The target was a bacterial protein containing the N-terminal domain of a PadR transcription regulator: MSANEQMQNFITELRRGSLTLAVLGCLKQPHYGYALLQTMQEKQIDVEANTLYPLLRRLENQGLLVSDWDTSESRPRKYYTVNEKGEMVYRELMTEWKKLQSNIESICGEDKCNG

The starting design was a minibinder of 94 residues: SREELERRMAEAVTEIYYARKAGDLERAKRLAAEAYRLAEMAGEVDPELERVFRRLMAVRPGDPEWKQAVKDFFEVMLPIYEKVPAEEARRRAQ

A model of the two together, with the target as the first chain:
Amino acid sequence: MSANEQMQNFITELRRGSLTLAVLGCLKQPHYGYALLQTMQEKQIDVEANTLYPLLRRLENQGLLVSDWDTSESRPRKYYTVNEKGEMVYRELMTEWKKLQSNIESICGEDKCNG
Amino acid sequence: SREELERRMAEAVTEIYYARKAGDLERAKRLAAEAYRLAEMAGEVDPELERVFRRLMAVRPGDPEWKQAVKDFFEVMLPIYEKVPAEEARRRAQ
Repeated sequence: MSANEQMQNFITELRRGSLTLAVLGCLKQPHYGYALLQTMQEKQIDVEANTLYPLLRRLENQGLLVSDWDTSESRPRKYYTVNEKGEMVYRELMTEWKKLQSNIESICGEDKCNG
Repeated sequence: SREELERRMAEAVTEIYYARKAGDLERAKRLAAEAYRLAEMAGEVDPELERVFRRLMAVRPGDPEWKQAVKDFFEVMLPIYEKVPAEEARRRAQ
């Protein structure tokens, strides 16, 4: 395994779970999947469709999202929105994210990890 | 052009949605084959798209799972389908 591949594995491990938080946050506003993908890429969250679309399906199956088909135009679109349960999960994940950041910084604070 | 291939894919995929609603498996399979060929020309076929396409093409008349097979193919095509604006695709087709 090359050094670059090993580094990417560590980065992936660090990012595990953060995609769910980001998706739930964006879906406070309705998105179709491609619009969500673009929003995340604009936020510099490097995600591919092959990861995002299956995640959307999983979150819907878990009861965190609602979706509907909009056929008001000739081309149907599938929109997703976080529901009340999903918004609660988002809030808890954001709280835990902030705690994790603070805890890690406390362990390796600038006074101890500088250098 | 790439844009024209994507527009044609979106048109075919739109028709798959309605063919499935109408219960028309043979039309859905013809449209899926067209969409898949266009995806091949555009370099957009990955292992998941290939898998759902092969499953759909293997469905026989009367198979109770055919609507699910069509739906699965359609939903894997969503990334390509959704990136083409509906209004722009319609205008360019006319």

The site on the target comprised a helical patch around Y34 and Y53, strand residues W69 and K78, and a loop bearing R75 and P76. The binder's first helix lay against W69 and the loop, while its fourth helix reached all three regions. All structures and binding effects described here were computed rather than measured, and they may be mistaken.

## Round 1: F74Y and Y81R

In the binder's fourth helix, F74 rested on target W69, while Y81 lay against target R75 and P76 and hydrogen-bonded to both. Our model estimated that F74Y with Y81R diminished binding, and the starting design was kept. The variant could not be placed reliably on the target. An arginine beside target R75 may have been repelled, but the added hydroxyl at position 74 could also have contributed.

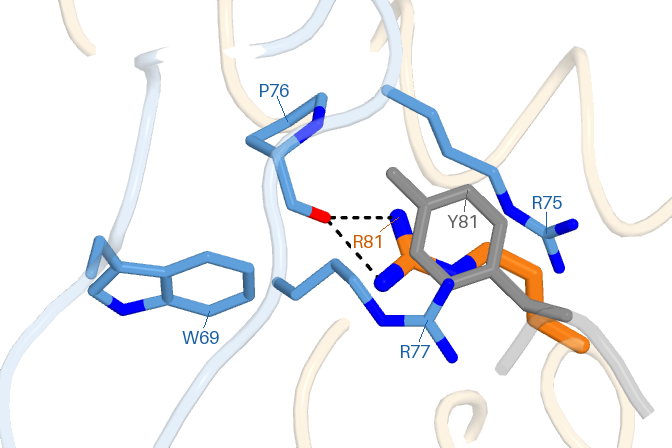
Y81R is shown with the old side chain in gray, the new one in orange, and target W69, R75, P76 and R77 in blue. Throughout, dashed lines are the polar contacts of just the one model drawn; the text follows the consensus of the predictions, so the two can differ.

## Round 2: L78Y and E82V

Binder L78 touched target Y53, and binder E82 hydrogen-bonded to that tyrosine and to the target backbone at G33 and Y34. With L78Y and E82V, the binder was predicted to bind far less tightly, and both were dropped. No dependable pose emerged. Valine cannot make those side-chain hydrogen bonds, and tyrosine may have crowded position 78, though the effects were not separated.

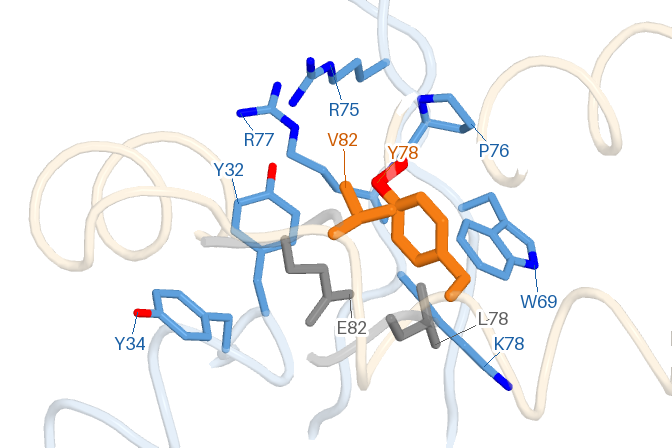
L78Y and E82V are shown with target residues including Y32, Y34, R77 and K78.

## Round 3: E82D

E82D shortened the same binder glutamate, which lay against target Y32 and Y53, by one methylene group. In the prediction, this binder outbound the starting design and became the best design so far. The aspartate kept the hydrogen bonds to target G33 and Y53, exchanged the one to Y34 for packing, and added a salt bridge and a backbone hydrogen bond with target R77. The shorter side chain probably seated its carboxylate with less flexibility to give up.

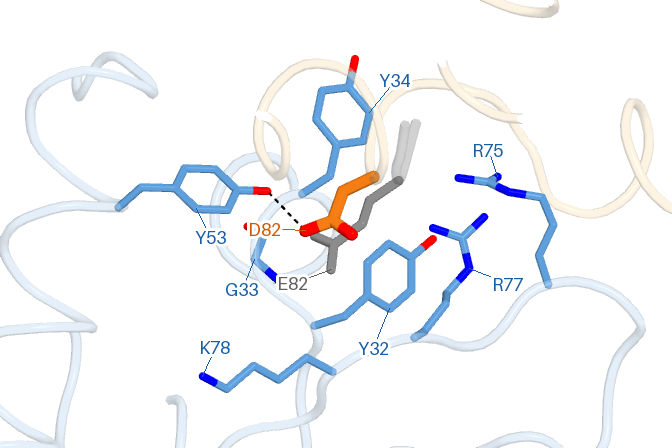
E82D is shown among target Y32, G33, Y34, Y53 and R77.

## Round 4: P79W

Binder P79, in the fourth helix, sat against target Y53. Computed binding strength for the P79W variant was far lower than for the best design so far, so proline stayed. The model found no convincing arrangement of the complex. A bulky indole may not have fitted where the compact ring had been, or removing proline may have altered the shape of the helix.

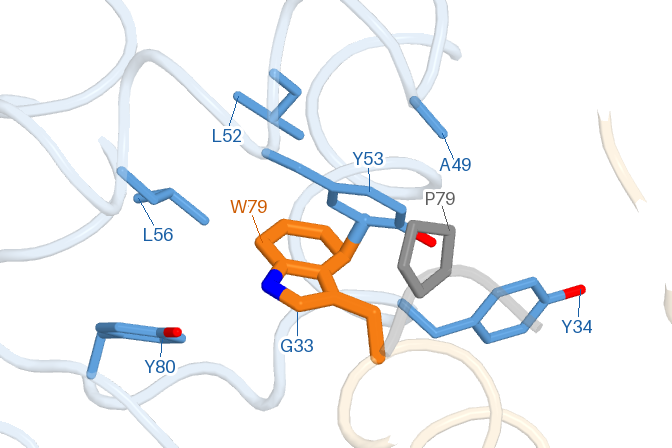
P79W is shown with target Y34, A49, Y53 and their neighbors.

## Round 5: Y17M and P85E

Binder Y17, in the first helix, spanned target W69, T71 and P76, whereas binder P85 only grazed target R75 and R77. Y17M with P85E made for a worse predicted binder, and neither was retained. The pose shifted, and binder E11, E85 and E88 formed salt bridges with target R75. However, M17 reached only target W69, and binder T14 and Y18 left target P76. The new ion pairs apparently did not repay the lost packing.

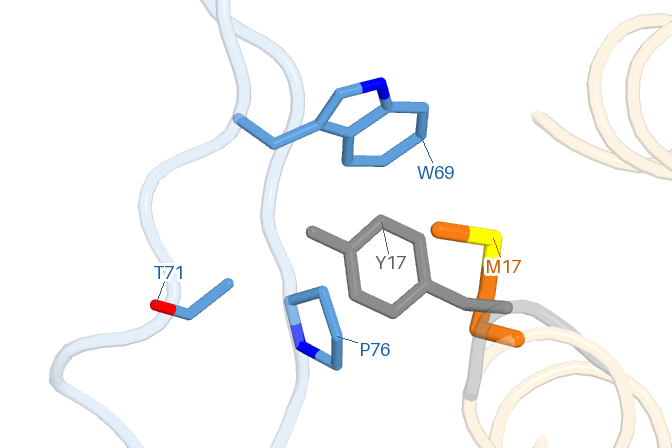
Y17M is shown beside target W69, T71 and P76.

## Round 6: E75D and P85L

Binder E75 formed a salt bridge with target K78, and binder P85 still lay at the fringe of target R75 and R77. Our model estimated that E75D with P85L boosted binding, and both were carried forward with E82D.

D75 kept the salt bridge and gained packing and a backbone hydrogen bond with target R57, although it approached the negative charge of target E60. L85 settled against both loop arginines, whose aliphatic stems can suit a nonpolar partner. As the pose shifted, binder A10 and T14 gained hydrogen bonds to target R75, while binder Y81 released that residue and T14 left target P76. Neither substitution could be credited alone.

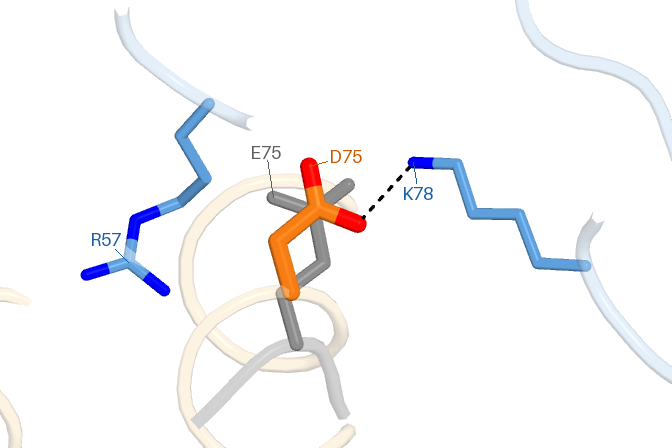
E75D is shown with target R57 and K78.

## Round 7: A10W

Binder A10, in the first helix, made a backbone hydrogen bond to target R75. With A10W, the modelled binder appeared to bind less tightly, so alanine remained. The indole lay against the arginine, but the hydrogen bond disappeared, as did binder E88's salt bridge to it and packing on target T71 and Y34. A small residue probably allowed the helix a closer approach.

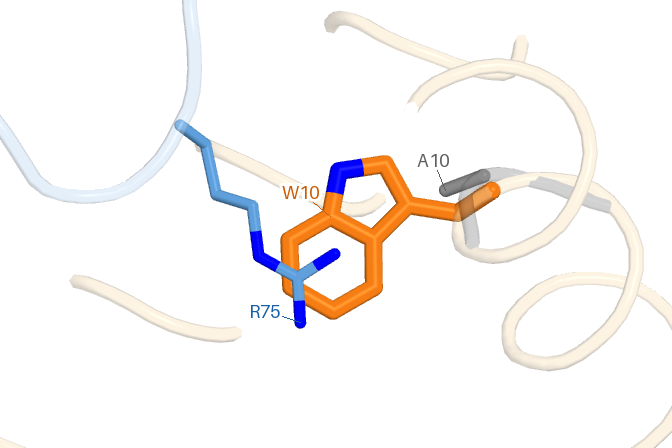
A10W is shown next to target R75.

## Round 8: K83I

Binder K83, in the fourth helix, leaned on target Y34. The binder with K83I roughly matched the best design so far in predicted binding, and the substitution was not adopted. Isoleucine touched the same ring, suggesting that this contact relied on hydrocarbon surface more than on charge.

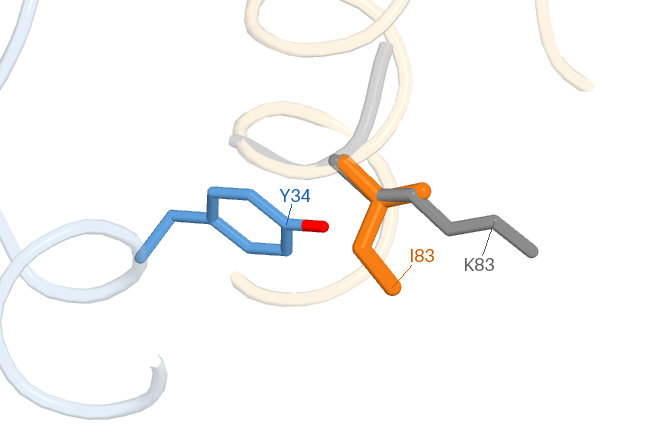
K83I is shown beside target Y34.

## Round 9: T14W

Binder T14, in the first helix, both touched and hydrogen-bonded to target R75. Predicted binding for the T14W variant was weaker than for the best design so far, and threonine was kept. Tryptophan covered target R75 and P76, but the hydrogen bonds from binder positions 10 and 14 were lost. As in round 7, aromatic bulk seemed a poor exchange for polar contacts with this arginine.

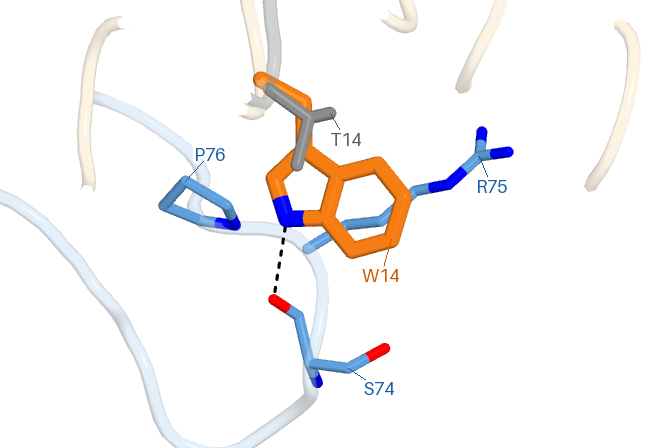
T14W is shown with target S74, R75 and P76.

## Round 10: D82E

In the best design so far, binder D82 touched and hydrogen-bonded to target Y53. Restoring glutamate through D82E made for a worse binder in the calculation, so aspartate stayed. The longer side chain again reached the target backbone at G33 and Y34, while binder T14 lost its packing against target R75. Together with round 3, this suggested that fit mattered more here than additional hydrogen bonds.

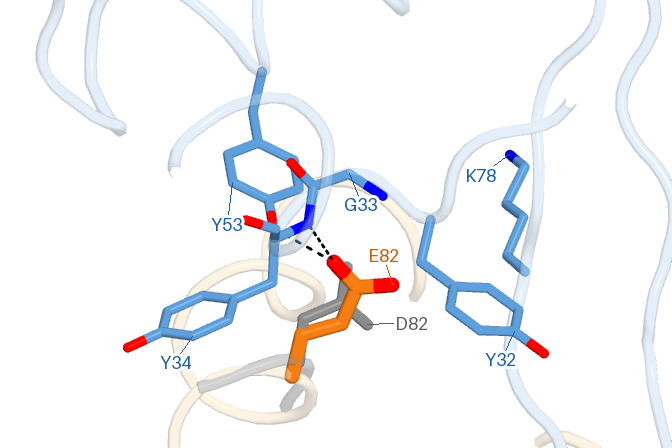
D82E is shown among target Y32, G33, Y34, Y53 and K78.

## Round 11: A10D and L85E

Binder A10 hydrogen-bonded to target R75, and binder L85 lay along target R75 and R77. Our model estimated that A10D with L85E greatly diminished binding, and the pair was discarded. No pose could be assigned with confidence. Although acids might seem natural partners for arginines, the cost of stripping water from them and losing the leucine's packing may have outweighed any attraction.

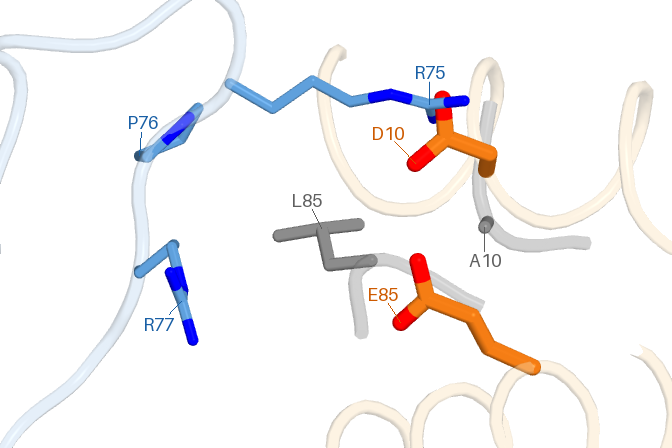
L85E and A10D are shown near target R75, P76 and R77, with the variant laid onto the earlier design's pose.

## Round 12: Y17F

Y17F removed the hydroxyl from the binder ring that bridged target W69, T71 and P76. With this substitution, the binder was predicted to bind about as tightly, and tyrosine was retained. Phenylalanine preserved those contacts, and binder Y18 gained a hydrogen bond to the backbone of target S74. The hydroxyl at position 17 therefore seemed dispensable.

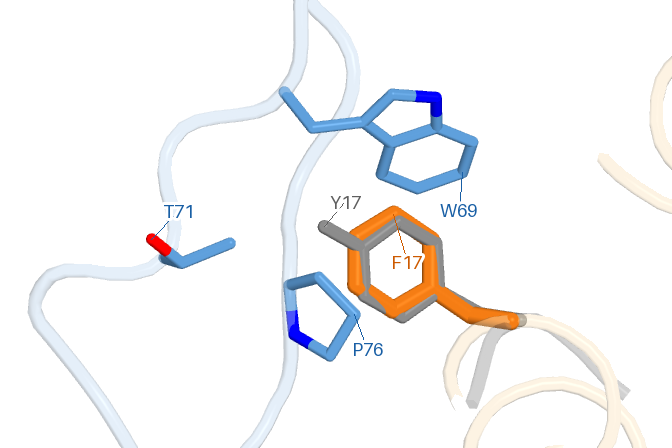
Y17F is shown with target W69, T71 and P76.

## Round 13: K83V and L85R

Binder K83 contacted target Y34, and binder L85 contacted target R75 and R77. In the prediction, the binder with K83V and L85R fell far short of the best design so far and was set aside. V83 merely brushed target A49, while R85 lay on target Y34 with its charge near target R77. Repulsion and lost packing were plausible causes, although the valine's share was unknown.

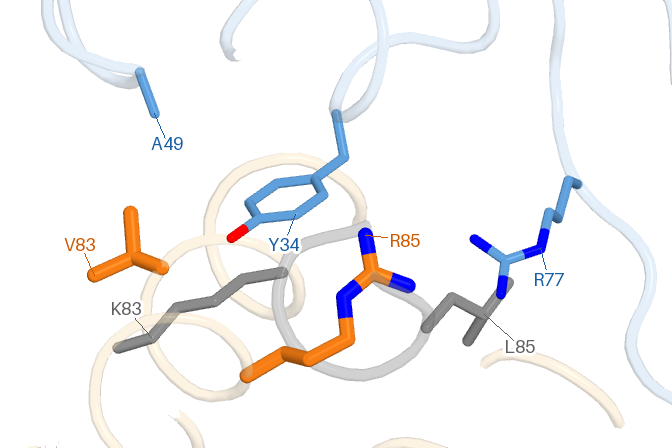
L85R and K83V are shown with target Y34, A49 and R77, with the old binder laid onto the new pose.

## Round 14: K71E

Binder K71, in the fourth helix, held a positive charge close to that of target K78. Computed binding strength for the K71E variant was about level with the best design so far, and lysine stayed. Glutamate formed a salt bridge with target K78, so the contacts did not explain the lack of a gain.

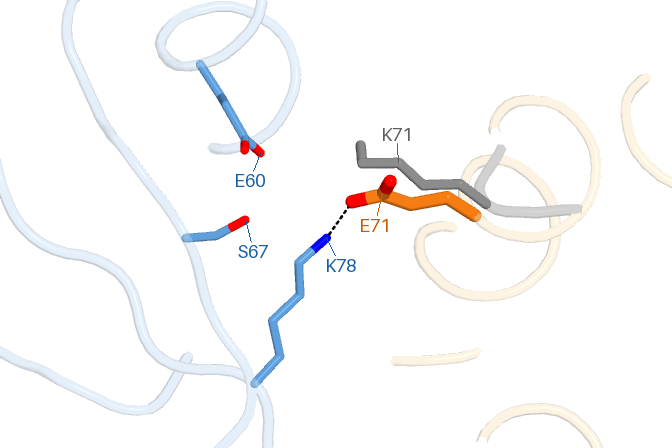
K71E is shown with target E60, S67 and K78.

## Round 15: Y17W

Y17W enlarged the binder ring lying across target W69, T71 and P76. It made for an essentially unchanged binder in the model and was not carried forward. Tryptophan met the same partners, suggesting that any of the aromatic rings tried could span this surface.

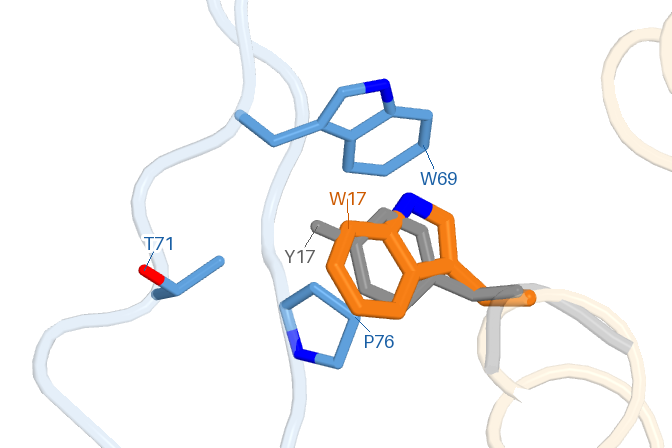
Y17W is shown against target W69, T71 and P76.

## Round 16: F74I

Binder F74 still rested on target W69. Our model estimated that F74I boosted binding, and it was kept. Isoleucine maintained that contact, while binder D75 lost its backbone hydrogen bond to target R57. The smaller, branched side chain may have fitted the indole better, but the contacts alone did not account for the gain.

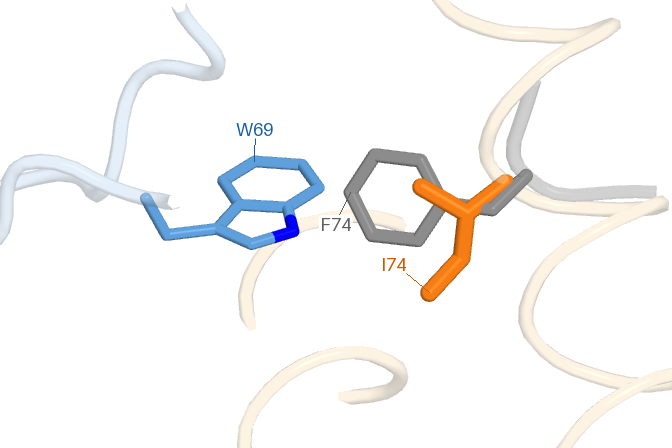
F74I is shown beside target W69.

## The resulting interface

The best design overall combined F74I, E75D, E82D and P85L, and was predicted to bind far better than the start: SREELERRMAEAVTEIYYARKAGDLERAKRLAAEAYRLAEMAGEVDPELERVFRRLMAVRPGDPEWKQAVKDFIDVMLPIYDKVLAEEARRRAQ

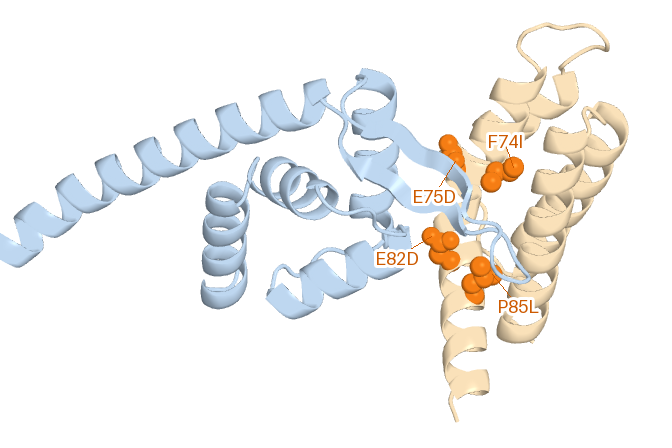
The whole final complex is shown with the target in pale blue, the binder in pale orange, and side chains that differ from the start as orange spheres.

Along the binder's fourth helix, the predictions favored isoleucine at 74 against target W69, and compact proline at 79 and a short acid at 82 against target Y53. They also favored, as a pair, aspartate at 75 beside target R57 and K78 and leucine at 85 along target R75 and R77. Binder L78 and Y81 remained on target Y53 and P76, respectively, but neither was varied alone.

In the first helix, the predictions favored small residues at 10 and 14 that preserved hydrogen bonds to target R75, and accepted any of three aromatic rings at 17. Elsewhere, they were indifferent to isoleucine at 83 and to charge reversal at 71. They disfavored tryptophan at 10, 14 or 79, the longer acid at 82, and every combination that put a charge at 85. Despite the site's many basic residues, the predictions appeared to reward closely fitting side chains more than added salt bridges.